# Antibody Fv edits against Gar1

The target is the H/ACA RNA-protein complex protein Gar1 from Thermogymnomonas acidicola.

Target sequence: MLMLEKCEVVSRVGQEIVVRVHNCVKMHARVFDANRREVGRVIRVFGPVASPYALVALNQQADADGLFIRC

Starting Fv, each chain numbered sequentially: VH: EVQLVESGGGLVQPGGSLRLSCAASGFTVSRHDMNWVRQAPGKGLEWVSYILPRIPTMYYADSVKGRFTISRDNAKNSLYLQMNSLRAEDTAVYYCARLDYYYYYSPDDYDGSYWGQGTLVTVSS VL: DIVMTQSPLSLPVTPGEPASISCRSSQSLLDSDGNSRLDWYLQKPGQSPQLLIYLASNRFSGVPDRFSGSGSGTDFTLKISRVEAEDVGVYYCMQSMQTITFGQGTRLEIK

The two are predicted to dock like this:
Amino acid sequence: MLMLEKCEVVSRVGQEIVVRVHNCVKMHARVFDANRREVGRVIRVFGPVASPYALVALNQQADADGLFIRC
Amino acid sequence: EVQLVESGGGLVQPGGSLRLSCAASGFTVSRHDMNWVRQAPGKGLEWVSYILPRIPTMYYADSVKGRFTISRDNAKNSLYLQMNSLRAEDTAVYYCARLDYYYYYSPDDYDGSYWGQGTLVTVSS
Amino acid sequence: DIVMTQSPLSLPVTPGEPASISCRSSQSLLDSDGNSRLDWYLQKPGQSPQLLIYLASNRFSGVPDRFSGSGSGTDFTLKISRVEAEDVGVYYCMQSMQTITFGQGTRLEIK
């Protein structure tokens, strides 16, 4: 079951971003760009269960805008 | 050899402040999740806070939000916990710990969890 | 937060007999690689916690093979096939799927 959620970027430093998500997020979740290419992974999940945040590590060529997390 | 050594515990009155330190050796503290975990006398383990590598992202247990601040000094390879507005229920042994087996610098390497010996904080009139 | 619930909270055991400790999470601990982010720790009297099992079932280096972990998702078990005197202490499960949460602890004692 593949579900993509658009990332709400909260913070960005280089190739790492902190995003807020509303549905589901898991450790090591794959992150995709608008062209459905895998461009990163979730390396930490934190925050309230109802309103989690994720730290995402992106590869070198990914744009920070238009990113999606697979649930 | 990985070592974590906490210091700065002691007796403090309610409403007071205390700063805990954790000196790390055998690894670079800024490359790992670093945590504070506490244990009230005779009670279980309670996670308090962590600070993530690279992006200075810090998160806290609800019981300490707004009162405690975790920080890191990379030059001294040390972790800190500033505790303000202390309450009797903050009485505990405080452990500095490296807990997660997954490191974002080396996601496939795992060499265990590491804990200091703990430092006792007593909040009492 | 993800709530971790252990049972039993107190576990008296005769030496040489098996022991079993249950841990349940309020949410699935399965990550996107299919690993359950659940670890087991032992805190011996007067000591800091030490890691026994990581990712539900992997024995950490140096841990005797009488310790085993099983389970996935939300329901996990730590087993000791034959309890020895050195196994006394408090056992904690810990989740690292979202933030970190410990179970209440299970005190294992020799009866």

Every structure and every verdict on binding here comes from prediction, not measurement.

## CDR-L3 and the heavy-chain loops

Round 1. VH T57V with VL M97Y/Q98N produces tighter predicted binding than the starting design and becomes the template, the best design so far. VL Tyr97 keeps methionine's contacts with target Lys26 and Met27 and adds a hydrogen bond to the Met27 backbone. The shorter VL Asn98 still bonds to the Gly47 backbone, trading Pro48 and Val49 for Phe46. VH Val57 rests against Phe46, as threonine did. No single edit can take the credit.

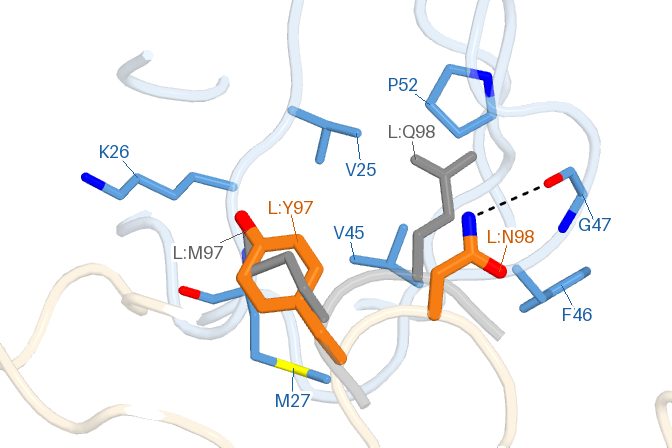
VL M97Y/Q98N near target Lys26, Met27, Val45 and Gly47, with old side chains gray, new ones orange and target residues blue. The close-ups each come from a single predicted structure, whose polar contacts are dashed; a bond that most other predictions lack is treated as absent in the text.

Round 2. The VH Y101F variant is predicted to bind worse, so the template stays. VH Tyr101 has no steady target contact, whereas phenylalanine meets target Arg44. Meanwhile VH Tyr105 loses Glu16 and Ile43, suggesting that removing the hydroxyl rearranges CDR-H3.

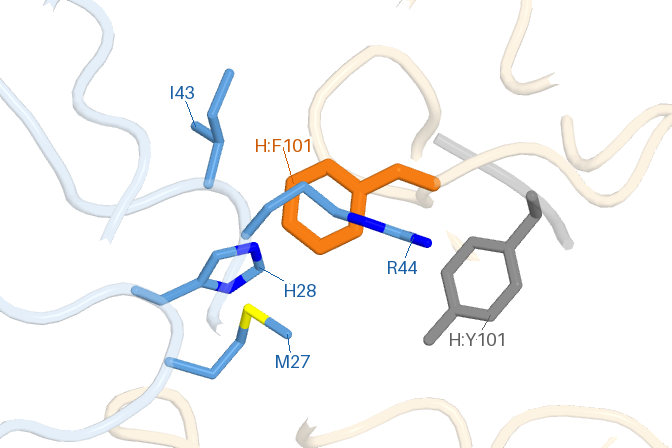
VH Y101F near target Ile43 and Arg44, with the old binder overlaid on the new pose.

Round 3. Relative to the template, VH I55L/V57P/Y104F makes the predicted interaction far weaker and is dropped. No reliable pose emerges. In the template, VH Ile55 nestles among target Val13, Ile17, Val18 and Leu55, VH Val57 meets Phe46, and VH Tyr104 meets Ile43. Altered branching or proline's backbone constraint might spoil the CDR-H2 fit.

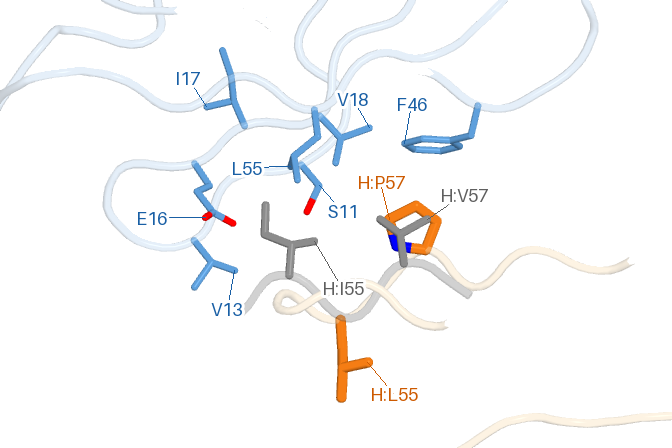
VH I55L/V57P, placed on the template's pose, near target Val13, Val18, Phe46 and Leu55.

Round 4. VH R54N/Y102N with VL N98D produces roughly equivalent predicted binding and is not kept. VH Asn54 exchanges arginine's salt bridge with target Glu16 for contact with Val18, and VH Asn102 loses Arg44. VL Asp98, lacking an amide donor, gives up the Gly47 bond and only grazes Pro48. The pose differs, so these losses may not be harmless in the original one.

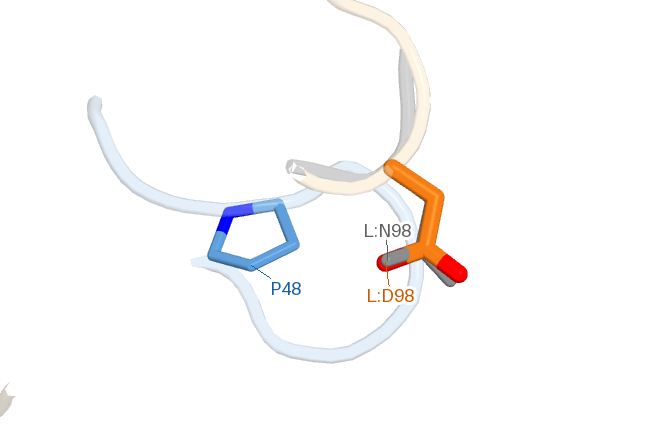
VL N98D near target Pro48, with the old binder overlaid on the new pose.

## CDR-L1 and the face around target Arg44

Round 5. VH L52R with VL D31T/D33E is expected to bind far worse and is set aside. Its placement is uncertain. Arginine puts a positive charge where VH Leu52 lies against target Arg44, which may cause repulsion. The VL edits also alter aspartates that hydrogen-bond to His28, with VL Asp33 additionally pairing with Arg41.

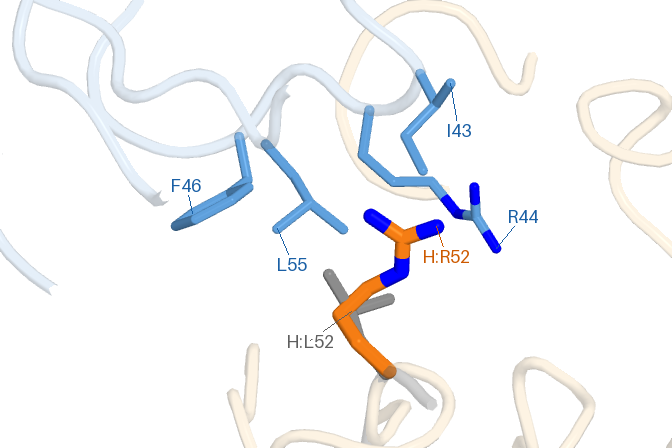
VH L52R, placed on the template's pose, near target Arg44, Phe46 and Leu55.

Round 6. VH P53R with VL D31E/Y97H makes the modelled interaction far weaker, and the template stands. There is no dependable pose to inspect. VH Pro53 skims target Arg44, so this again brings like charges together. The other edits lengthen the His28 partner VL Asp31 and shrink the ring beside Lys26 and Met27; any could contribute.

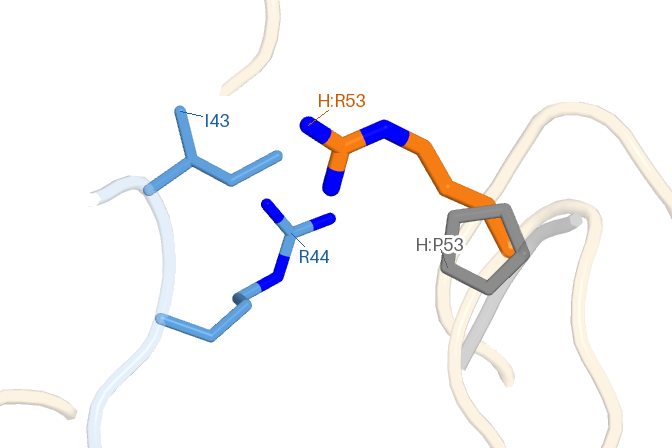
VH P53R, placed on the template's pose, near target Ile43 and Arg44.

Round 7. VL S32D produces tighter predicted binding and is carried forward. Like serine, VL Asp32 contacts target His28 and bonds backbone to backbone with Met27. It loses serine's other bond to Met27 but reaches Ala29 and forms a salt bridge with Arg70. That charge pairing is the likely benefit, though VH Ile55 also gains a backbone hydrogen bond to Glu16.

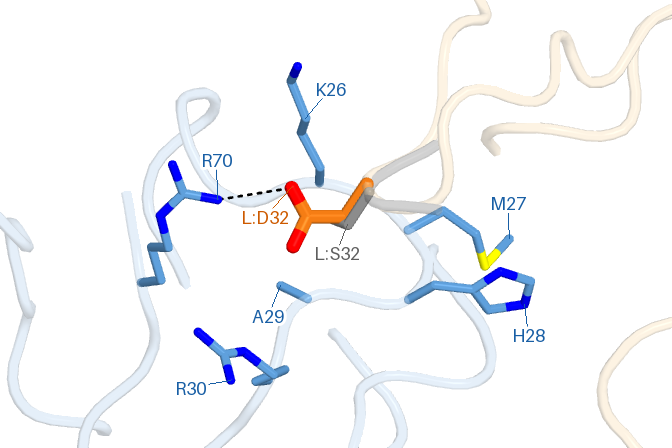
VL S32D near target Met27, His28, Ala29 and Arg70.

Round 8. The VH D33K/I55Y/Y103T variant is predicted to bind far worse and is discarded. It finds no convincing pose. Lysine reverses the charge of VH Asp33, the salt-bridge partner of target Arg44. Tyrosine may crowd the patch around Val13 and Val18 that VH Ile55 fills, and threonine removes the VH Tyr103 ring from beside His28.

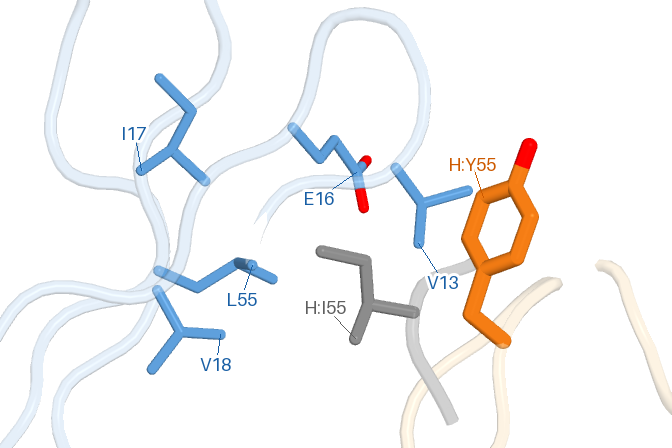
VH I55Y, placed on the template's pose, near target Val13, Glu16, Val18 and Leu55.

Round 9. Relative to the template, VH L52Y/P53I with VL R37Y makes the predicted interaction far weaker and is not kept. VH Tyr52 leaves target Arg44 for Leu55 and a hydrogen bond with Glu16, while VH Ile55 loses both of those partners. VH Ile53 loses proline's light touch on Arg44. VL Tyr37 keeps arginine's His28 bond and adds Met27. The new contacts may come at the cost of displacing VH Ile55.

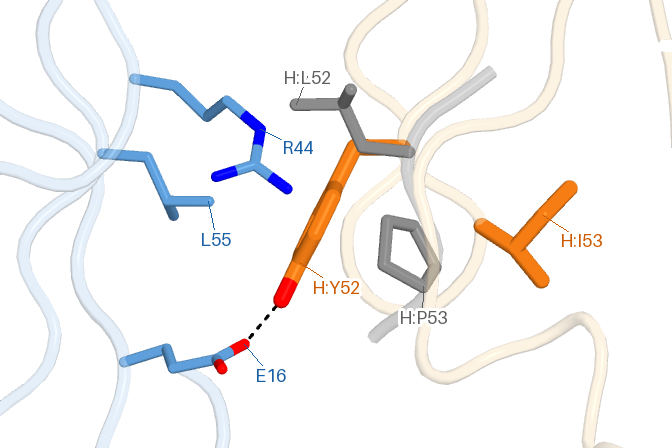
VH L52Y/P53I near target Glu16, Arg44 and Leu55.

## CDR-H3 and the light-chain contacts

Round 10. VH Y104P produces tighter predicted binding and enters the template. Tyrosine and proline both touch target Ile43, so the contacts do not explain the gain. Proline may stiffen the loop in a useful shape.

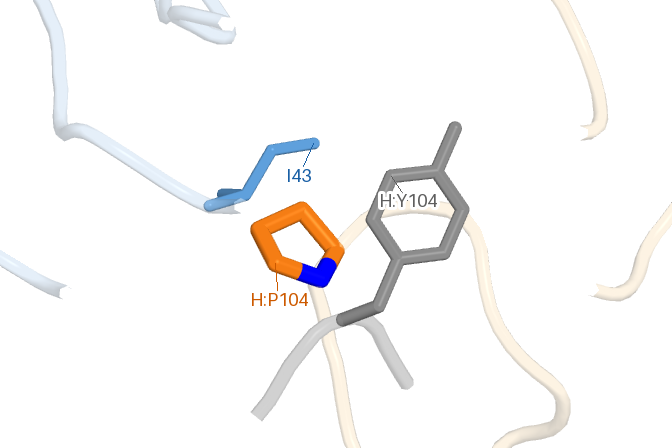
VH Y104P near target Ile43, with the old binder overlaid on the new pose.

Round 11. VH D33E with VL Q27M/N98T is expected to bind far worse and is dropped. The complex has no trustworthy pose. Glutamate keeps the charge of VH Asp33 but changes its reach toward target Arg44, and threonine removes the VL Asn98 amide beside the Gly47 backbone. VL Gln27 only brushes Val49, making it a less obvious cause.

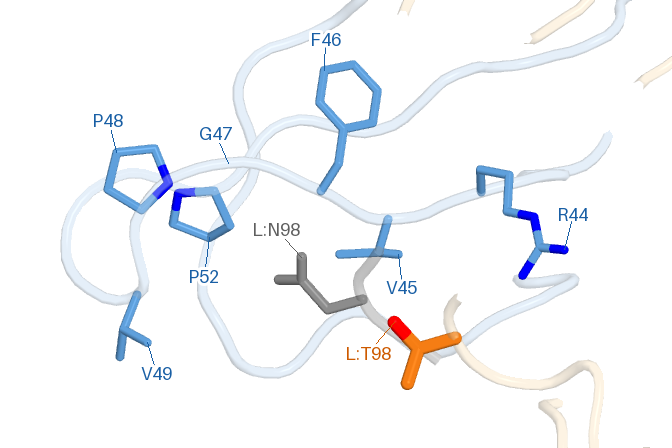
VL N98T near target Val45, Phe46 and Gly47.

Round 12. VH Y50N/Y103F with VL Y97F makes the modelled interaction far weaker, leaving the template unchanged. The pose is unresolved. VL Phe97 has no hydroxyl to offer the target Met27 backbone, one plausible cost. However, VH Tyr103 beside Ile43 and Arg44 also loses its hydroxyl, and VH Tyr50, at the fringe of Val45 and Phe46, loses its ring.

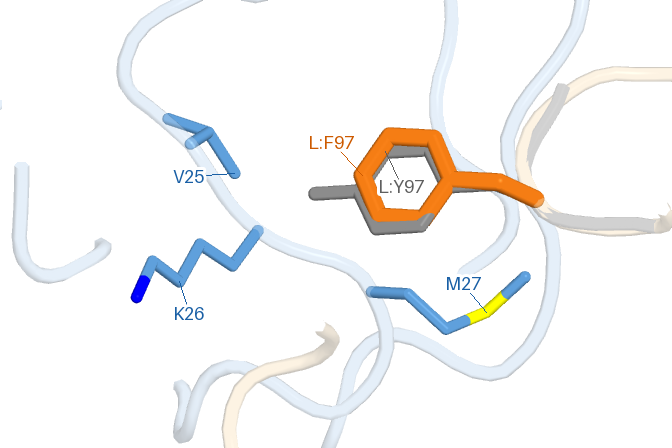
VL Y97F, placed on the template's pose, near target Lys26 and Met27.

Round 13. VH Y59F with VL D33T/Y97R produces far looser predicted binding and is set aside. No credible arrangement is found. Threonine cannot replace the salt bridge from VL Asp33 to target Arg41, and VL Arg97 may be repelled by Lys26. VH Tyr59, against Phe46 and Gly47, loses only its hydroxyl.

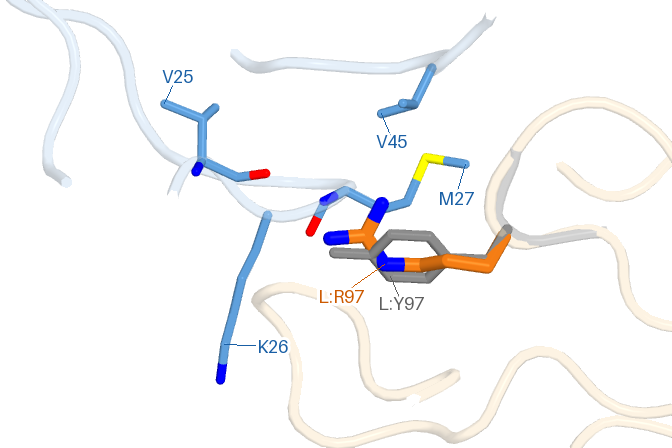
VL Y97R, placed on the template's pose, near target Lys26 and Met27.

Round 14. VH Y101F, now on the newer template, is predicted to bind worse and is not kept. Phenylalanine meets target Met27 and Arg44 where tyrosine has no steady partner, but VH Ile55 loses Ile17 and Val18, and VL Asp31 loses its His28 bond. As in round 2, a local gain accompanies losses elsewhere, suggesting that the tyrosine supports the binding geometry indirectly.

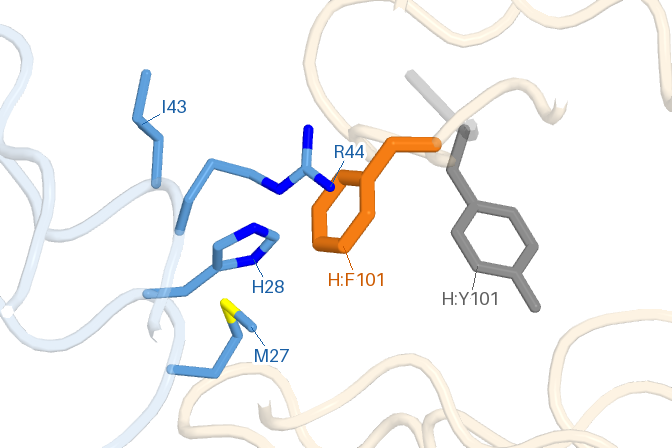
VH Y101F near target Met27, His28, Ile43 and Arg44.

Round 15. Relative to the template, VH Y102L/Y105F with VL R37H makes the predicted interaction stronger and is carried forward. Neither new VH side chain steadily touches the target, although VH Tyr105 had contacted Ile43 and Ala57. VL His37 meets Met27, as arginine did. The benefit may be indirect: VH Asp100 gains a salt bridge with Arg44, and VH Tyr103 leaves Arg44 to hydrogen-bond with Arg41.

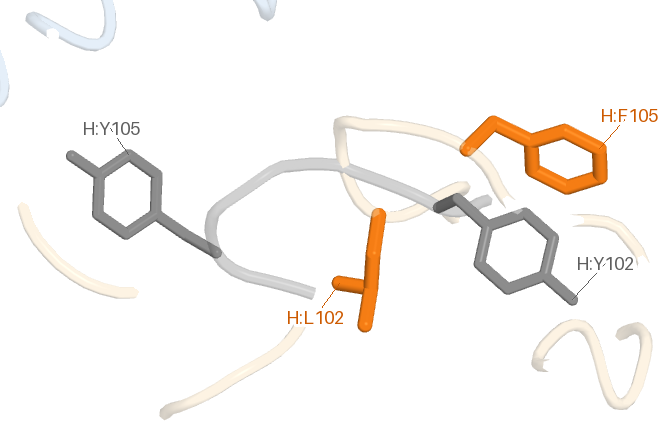
VH Y102L/Y105F, with the old binder overlaid on the new pose and no target residue close enough to draw.

## The heavy chain beside target Phe46

Round 16. VH L52F produces about equivalent predicted binding, so leucine stays. Both side chains lie against target Arg44 and Phe46. The ring also reaches Leu55, apparently without benefit.

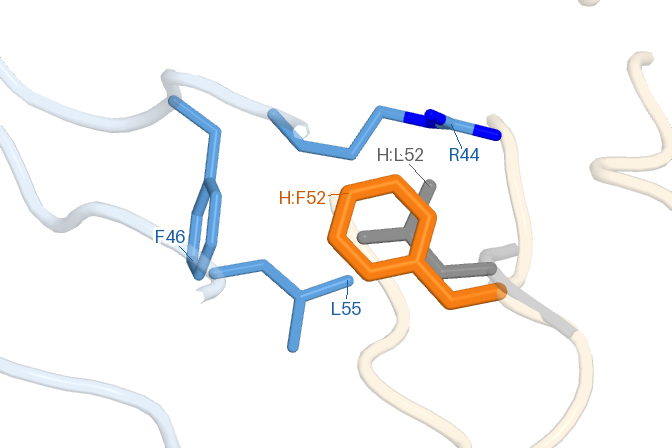
VH L52F near target Arg44, Phe46 and Leu55.

Round 17. VH D33L/L52F with VL T99S is expected to bind worse and is dropped. VH Leu33 forfeits the salt bridge with target Arg44. VL Ser99 loses threonine's backbone bond to Val45 and only skims Phe46, while VH Ile55 loses Glu16 and Ile17. VH Phe52 repeats its round 16 contacts and was predicted to be neutral alone, so the other edits are the likelier causes.

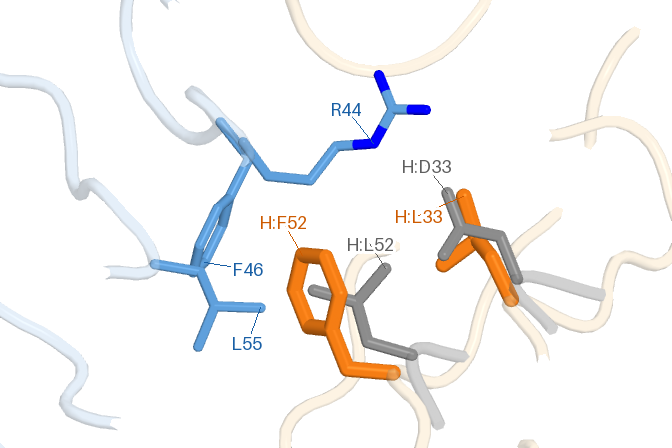
VH D33L/L52F near target Arg44, Phe46 and Leu55.

## The whole interface

The best design is the round 15 template, carrying VH T57V/Y102L/Y104P/Y105F and VL S32D/R37H/M97Y/Q98N. It is predicted to bind far better than the start, with moderate confidence in the modelled interface.

Final sequence: VH: EVQLVESGGGLVQPGGSLRLSCAASGFTVSRHDMNWVRQAPGKGLEWVSYILPRIPVMYYADSVKGRFTISRDNAKNSLYLQMNSLRAEDTAVYYCARLDYLYPFSPDDYDGSYWGQGTLVTVSS VL: DIVMTQSPLSLPVTPGEPASISCRSSQSLLDDDGNSHLDWYLQKPGQSPQLLIYLASNRFSGVPDRFSGSGSGTDFTLKISRVEAEDVGVYYCMQSYNTITFGQGTRLEIK

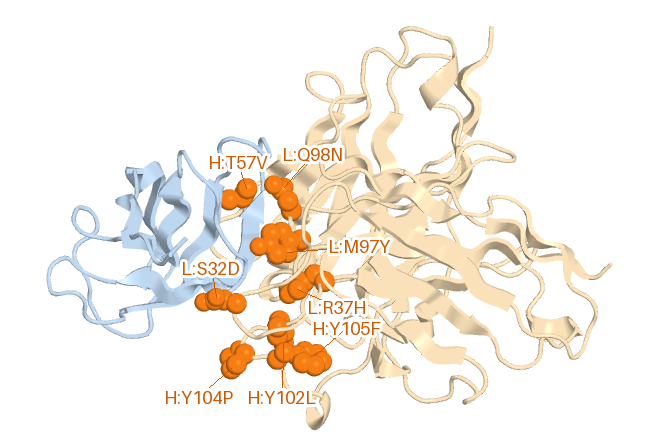
The final complex, with the target pale blue, the binder pale orange and side chains that differ from the start as orange spheres.

The predictions favor acidic side chains facing Gar1's arginines: VH Asp33 and Asp100 at Arg44, VL Asp33 at Arg41, and VL Asp32 at Arg70. They favor nonpolar contact from VH Ile55 around target Val13 and Val18, and from VH Leu52, Val57 and Tyr59 at Phe46. Hydrogen bonds complete the fit: VL Tyr97, Asn98 and Thr99 engage the target backbone at Met27, Gly47 and Val45, VL Asp31 engages His28, and VH Tyr103 engages Arg41. In CDR-H3, tyrosine at VH 101 and proline at VH 104 are preferred, perhaps for loop shape.

The predictions argue against positive charge near target Arg44 or Lys26, replacing the interface aspartates, and disturbing VH Ile55, though these warnings rest mostly on combined edits. An added contact is not enough in itself, especially when established ones are lost elsewhere.